Substitutions in a minibinder against the MGS-like domain of carbamoyl phosphate synthase

A leucine set among the arginines and aspartates of one helix is the landmark of this site on the target, the MGS-like domain of the carbamoyl phosphate synthase large chain from Rubrobacter xylanophilus.

Target sequence: QRLPESGRVYVSVADRDKRAAVLIARGFADLGFEVLASEGTAGVLRNNGLPAAVVPKIGEGGEDVLGLIERGGVDLIVNTPWGRGSRTDGYLIRRKALMHRVPCITTLAGAAAALQGIEARIRGETRRVHSLQDLYAART

Starting minibinder, 65 residues: MSEELEKLIRKLREKYPGFKKELQELLEEVKRRDGLEDVIAALMLIARDLRSEEIRREIINAVNS

This is the structural model for those sequences.
Amino acid sequence: QRLPESGRVYVSVADRDKRAAVLIARGFADLGFEVLASEGTAGVLRNNGLPAAVVPKIGEGGEDVLGLIERGGVDLIVNTPWGRGSRTDGYLIRRKALMHRVPCITTLAGAAAALQGIEARIRGETRRVHSLQDLYAART
Amino acid sequence: MSEELEKLIRKLREKYPGFKKELQELLEEVKRRDGLEDVIAALMLIARDLRSEEIRREIINAVNS
Repeated sequence: QRLPESGRVYVSVADRDKRAAVLIARGFADLGFEVLASEGTAGVLRNNGLPAAVVPKIGEGGEDVLGLIERGGVDLIVNTPWGRGSRTDGYLIRRKALMHRVPCITTLAGAAAALQGIEARIRGETRRVHSLQDLYAART
Repeated sequence: MSEELEKLIRKLREKYPGFKKELQELLEEVKRRDGLEDVIAALMLIARDLRSEEIRREIINAVNS
């Protein structure tokens, strides 16, 4: 699966990983992603000054993350399976993401690597555009 | 490895008070020896946030010790 360079990222991490969720979400927000999260994760993010849109838990009414995946409303998922909460929800999310070809990162190490890789591509693209702009400016 | 990670975390906790809470929690995780991979990933995320290649190399060195 190719990692997107922009769009919407759904962040769902285990309770023990809530500290890392802030760093992950800040990283993706810095890269221009819109952050989506469950209520509990969104609360932690907001308490740390990070905007996050709340996505209802599966089965609680309204459009949940499964619905978002189905309609192409989420571009990247960060979901760590070893947390408190429903293991069944994590499985459903990962399976739906696979069916709809939404990349799903399941470890903190994977999230760190993804941020580094996406940032490197964005910085390369930004520098290429800047270099072309420099060339055009020199010709004027 | 866990002793070297603990040493690094204590050093970073003193040097970067803005991460004191996070680094204290990681120190407790290393002492429990529960999910050292998660501790390493969290430290890499902190290094990224600080934009520090030096910290990144220190993490790698601690892992390989």

All structures and effects on binding were computed, and none was measured. Each step altered the template, meaning the best design so far, and substitutions were carried forward only where stated. The starting design could not be placed on the target with confidence.

Step 1 made A42V in the binder's third helix, where Ala42 had no reliable contacts to describe. The variant was expected to be a far stronger binder and became the template. Val42 lay in light contact with the target's Ala20, Leu23 and Leu108. Its extra methyl groups probably helped seat the helix on this nonpolar patch.

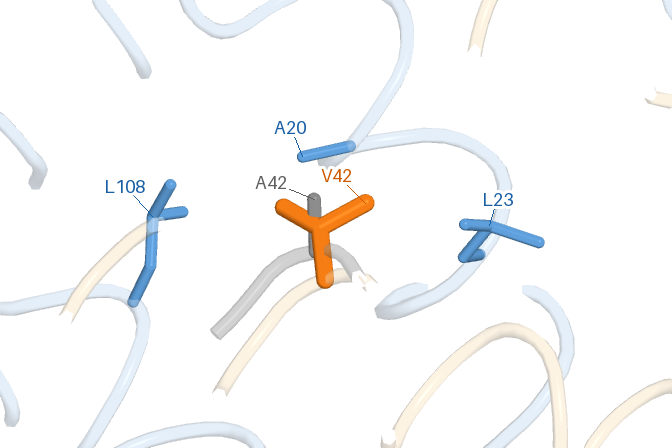
A42V beside target Ala20, Leu23 and Leu108, with the old side chain gray, the new one orange and target residues blue. Dashes in these pictures mark polar contacts in a single prediction; only those that persist from model to model count as bonds in the text.

Step 2 combined E28K and A41V. Binder Glu28 had no lasting contact, while Ala41 rested against target Leu108 and Ala109. A much weaker binder was predicted. Lys28 stayed free and Val41 kept the same partners, but binder Glu25 lost its salt bridge to target Arg19, and binder Asp38 came off Leu108. Valine may have crowded a tight spot, though neither substitution was tested alone.

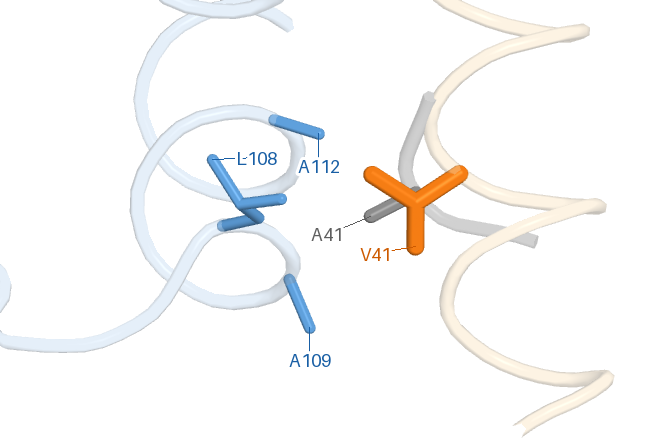
A41V with target Leu108, Ala109 and Ala112.

Step 3 introduced Q24E in the second helix, where binder Gln24 had no regular partner on the target. Expected binding was about the same. Glu24 found no partner either, which probably explains why the added charge mattered little.

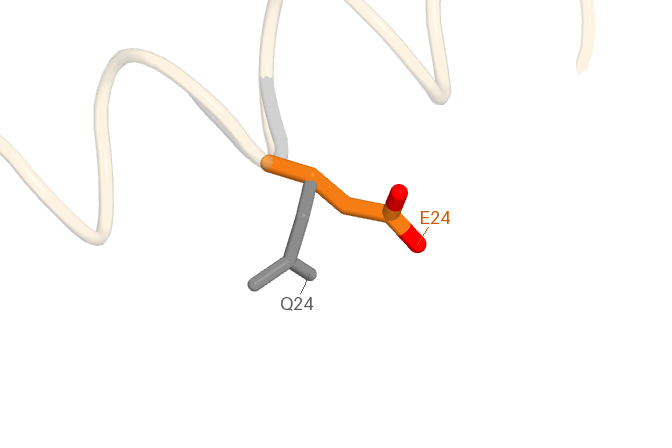
Q24E, with the old binder laid onto the new pose and no target residue near enough to draw.

Step 4 tried R48L in the third helix. Binder Arg48 lay against target Gly27 and Leu115 and formed salt bridges with Asp30 and Glu119. This design was expected to bind far more weakly. Leu48 met target Leu115 and Gln116, and distant contacts rearranged, with binder Phe19, Lys21 and Glu22 losing their packing. Leucine cannot pair with the two carboxylates, so an anchor had probably been lost.

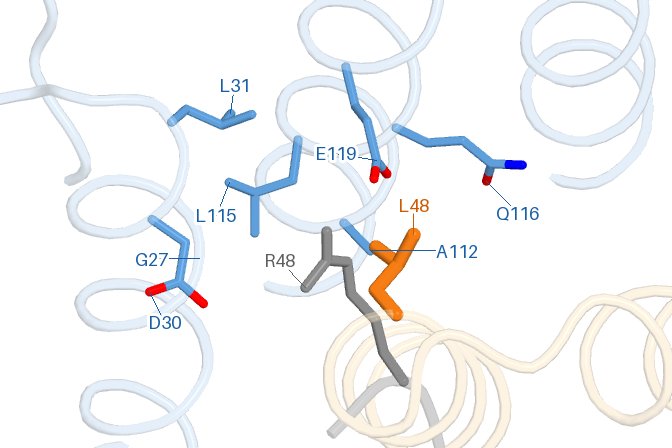
R48L among target Gly27, Asp30, Leu115, Gln116 and Glu119.

In step 5, I46L replaced a third-helix isoleucine that only grazed target Leu23. The prediction was for a much weaker binder. Leu46 grazed the same residue, so the contacts did not explain the drop.

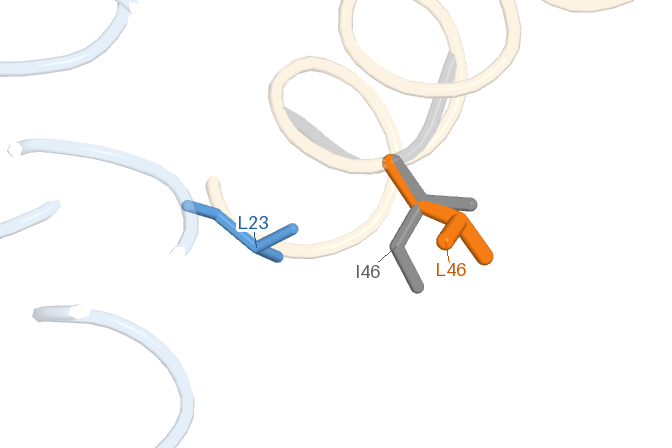
I46L next to target Leu23.

Step 6 made E25F in the second helix, where binder Glu25 formed a salt bridge with target Arg19. Binding was expected to be far weaker. Phe25 leaned on target Arg16 instead, and the binder shifted position, suggesting that the charge pair had helped hold it in register.

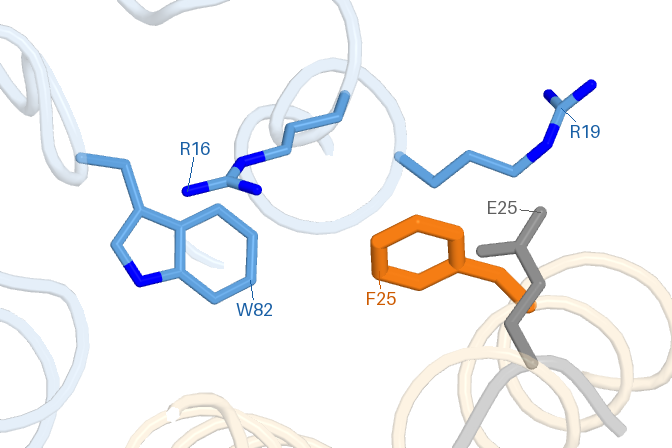
E25F with target Arg16, Arg19 and Trp82.

Step 7 placed R51L in a binder loop, where Arg51 just reached target Asp30. The variant was expected to be a weaker binder. Leu51 made no consistent contact. Even a loosely placed arginine can attract a nearby carboxylate, and losing that attraction may have been the cost.

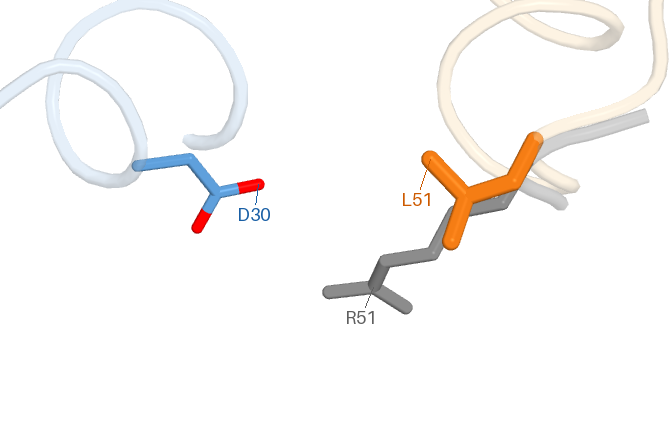
R51L near target Asp30.

Step 8 tested E29L on the second helix, replacing a glutamate paired with target Arg16. Predicted binding was essentially unchanged. Leu29 had no stable contact, so this salt bridge appeared dispensable, perhaps because charge pairs exposed to water often contribute little.

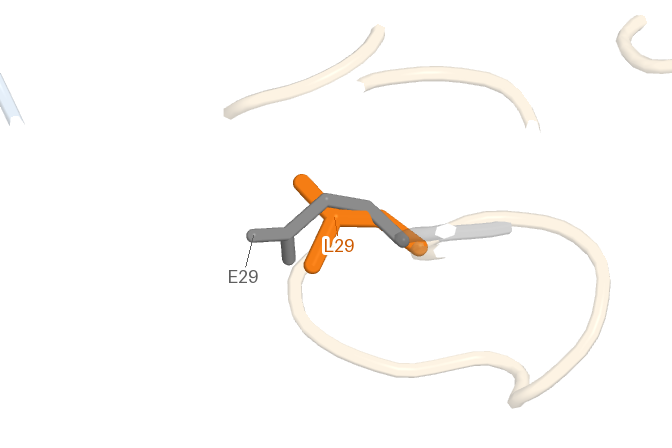
E29L, with the old binder laid onto the new pose and no target residue within drawing range.

Step 9 paired E37V with L45K in the third helix. Binder Glu37 rested on target Ala109, and Leu45 nestled among target Leu23, Ile24 and Ala112. A far weaker binder was expected, and the model no longer placed it reliably. Burying a lysine in a nonpolar pocket was a plausible cause, although its effect was not separated from that of E37V.

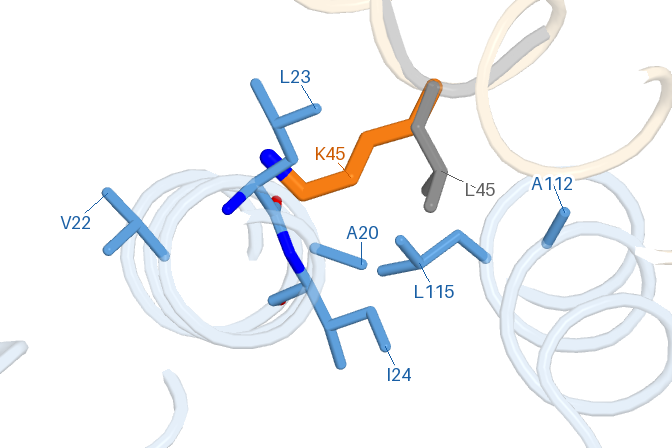
L45K laid onto the earlier design's pose, with target Ala20, Leu23, Ile24, Ala112 and Leu115.

Step 10 brought R32E in the second helix and R56K in the fourth. Binder Arg32 had no persistent contact, and Arg56 brushed target Gln116. The design was expected to bind about as well as the template. Neither new residue engaged the target, suggesting that the touch on Gln116 was not needed.

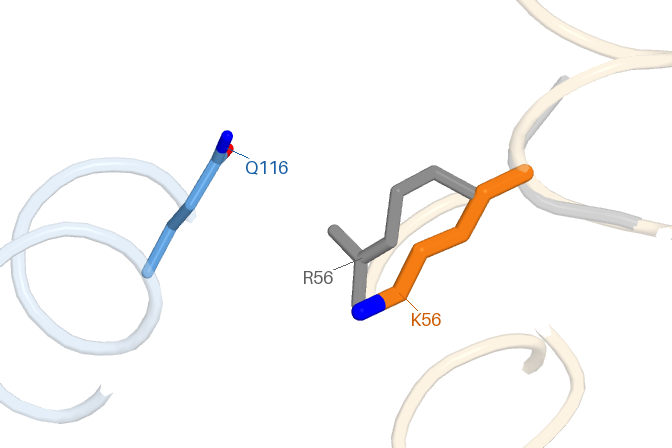
R56K near target Gln116.

Step 11 joined E22S to E37V. Binder Glu22, in the second helix, lay along target Arg19 and formed a salt bridge with it, while Glu37 met target Ala109. Together they gave a weaker predicted binder. Ser22 scarcely reached Arg19, and Val37 lay against target Arg139. Binder Phe19 and Lys21 lost their packing, while Leu26 gained some. Serine may have been too short to cover Arg19, but either substitution could have contributed.

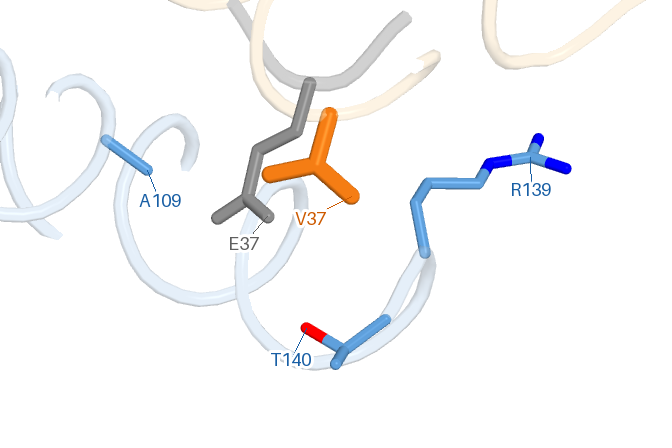
E37V with target Ala109, Arg139 and Thr140, the old binder laid onto the new pose.

Step 12 made F19Y at a binder loop position that rested on target Leu23. No real change in binding was expected. Tyr19 touched Leu23 more lightly, and the position seemed to accept either aromatic ring.

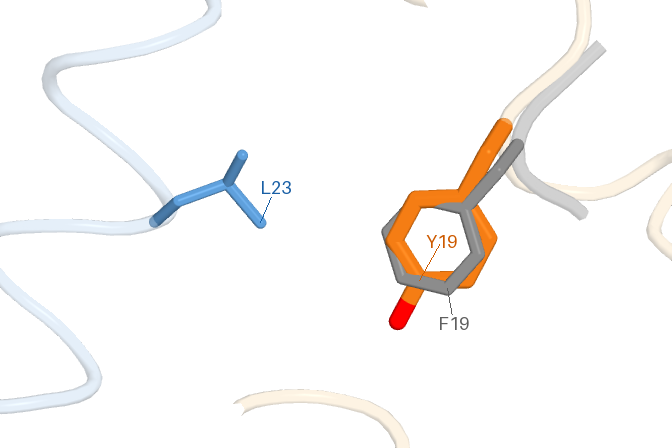
F19Y beside target Leu23.

Step 13 tried E22L, replacing the glutamate that both lay along target Arg19 and paired with its charge. The result was expected to be a stronger binder and became the template. Leu22 kept the packing without the salt bridge. Arginine has a long aliphatic stem, and covering it seemed to matter more here than matching its charge, which also fits the earlier serine variant.

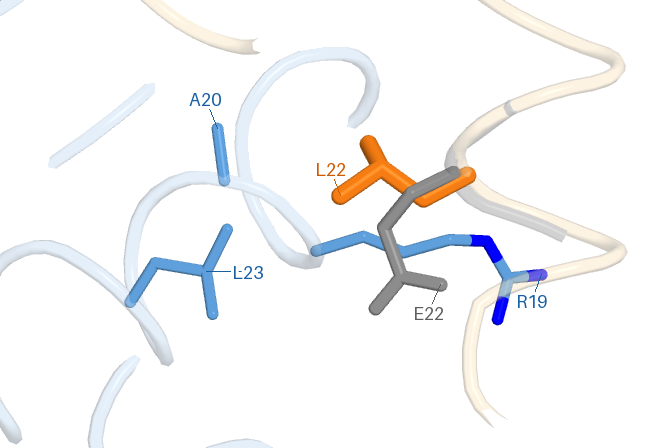
E22L with target Arg19, Ala20 and Leu23, the old binder laid onto the new pose.

Step 14 combined D38E and I46E in the third helix. Binder Asp38 sat against target Leu108, and Ile46 skimmed target Leu23. Expected binding fell sharply, and no dependable arrangement of the complex emerged. A charge beside Leu23 or a longer side chain beside Leu108 could each have been responsible.

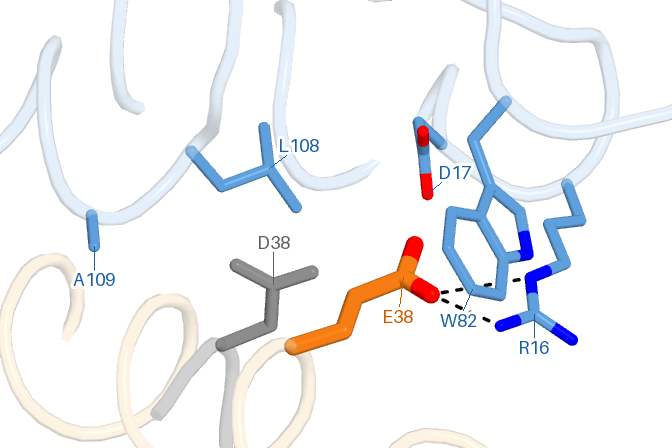
D38E with target Arg16, Asp17, Trp82, Leu108 and Ala109.

In step 15, R56H replaced the fourth-helix arginine that brushed target Gln116. The variant was expected to be a much weaker binder. His56 made the same faint contact. Since lysine had been tolerated without it, the contacts offered no explanation.

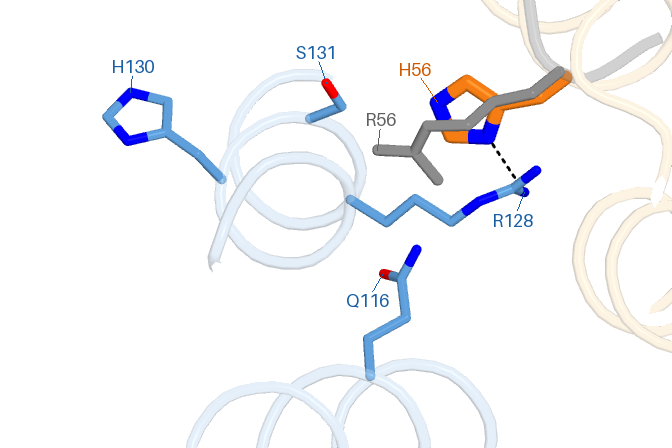
R56H with target Gln116, Arg128, His130 and Ser131.

Step 16 made M1E, I40V and I46M. Neither the binder's terminal Met1 nor its third-helix Ile40 had a lasting contact, and Ile46 lightly touched target Leu23. A weaker binder was predicted. Glu1 gained a hydrogen bond to target Tyr136 and a salt bridge with Arg139, Val40 met target Leu132 and Tyr136, and Met46 still grazed Leu23. Extra contacts near the target's C-terminus thus brought no net benefit, and the loss could not be assigned to one substitution.

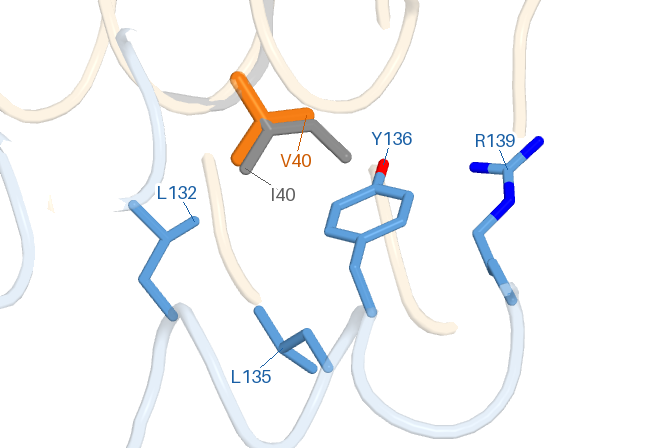
I40V with target Leu132, Leu135, Tyr136 and Arg139.

Step 17 paired E29R with E37A. In this template binder Glu29 had no regular partner, and Glu37 only just met target Ala109. The design was expected to be a stronger binder, and both substitutions were kept. Arg29 formed a salt bridge with target Asp17 and a hydrogen bond to the backbone of Arg16, despite that residue's like charge. Ala37 stayed in light contact with Ala109. Binder Leu22 and Val42 settled onto target Ala20 and Leu108 respectively, while binder Arg51 lost a salt bridge to Asp30. The new polar links may have helped, but E29R was not tested alone.

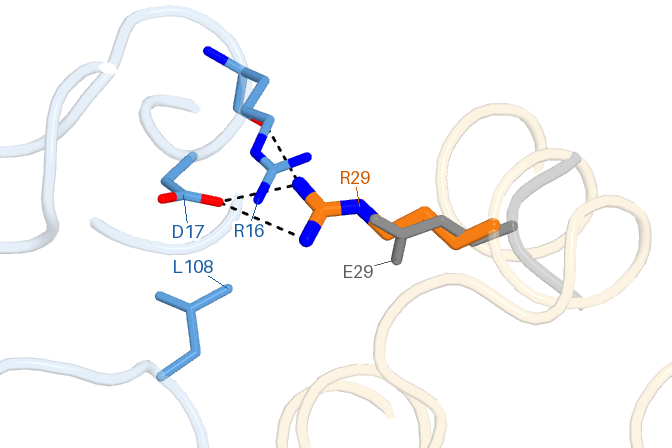
E29R with target Arg16, Asp17 and Leu108.

Step 18 combined F19Y, A41G and I59V. Binder Phe19 rested on target Leu23 and Ala41 on target Ala109, while Ile59 in the fourth helix had no consistent contact. Stronger binding was expected, and all three were retained. Tyr19 lay on Leu23, Gly41 lightly touched target Ala109 and Ala112, and Val59 stayed clear. Binder Asp38 gained a hydrogen bond to the backbone of target Leu108. Glycine may have let the helix approach more closely, though the gain belonged to the set.

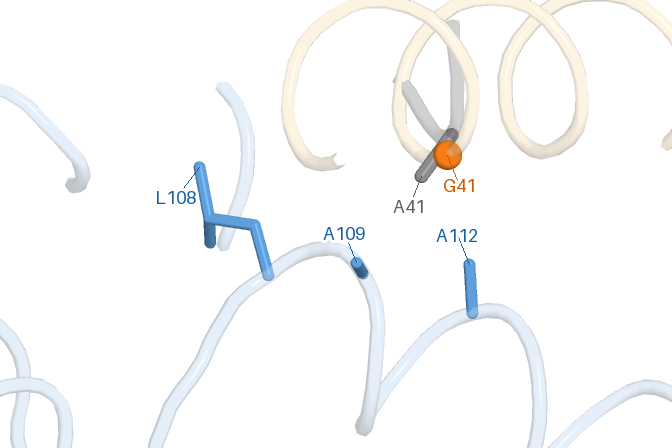
A41G with target Leu108, Ala109 and Ala112.

The design from step 18 was the best overall, carrying F19Y, E22L, E29R, E37A, A41G, A42V and I59V. Its interface was modelled with confidence, and it was expected to be a far stronger binder than the start.

Final sequence: MSEELEKLIRKLREKYPGYKKLLQELLERVKRRDGLADVIGVLMLIARDLRSEEIRREVINAVNS

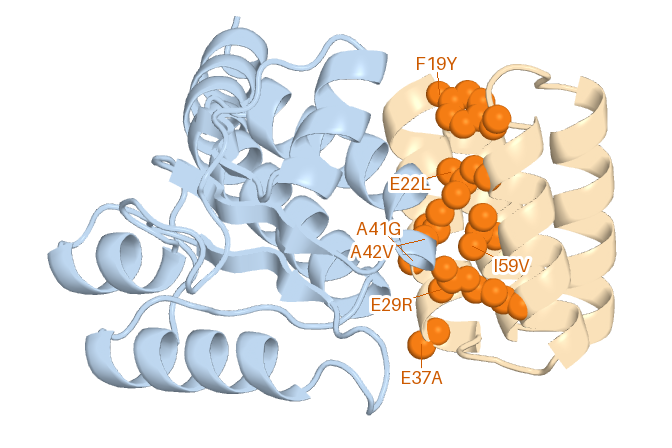
The final complex, with the target pale blue, the binder pale orange and side chains that differ from the start as orange spheres.

Overall, the predictions favored a nonpolar centre on the binder's third helix: Val42 against target Ala20 and Leu108, Leu45 among target Leu23, Ile24 and Ala112, and Ile46 beside Leu23. Around it they favored an aromatic ring at binder position 19, leucine at 22 to cover target Arg19, a very small residue at 41, and Asp38 bonded to the backbone of target Leu108 and Ala109. At the rim they favored complementary charges, with binder Glu25 facing target Arg19, binder Arg48 bridging target Asp30 and Glu119, and binder Arg51 near Asp30. The final model also paired binder Arg29, Asp34 and Asp49 with target Asp17, Arg16 and Arg26 respectively, though none of these pairs was tested alone.

The predictions argued against hydrophobic replacements at binder positions 25, 48 and 51, and against leucine at 46 or histidine at 56. On the less direct evidence of combined substitutions, they also disfavored charge at 45 or 46, added bulk at 38 or 41, serine at 22 and valine at 37.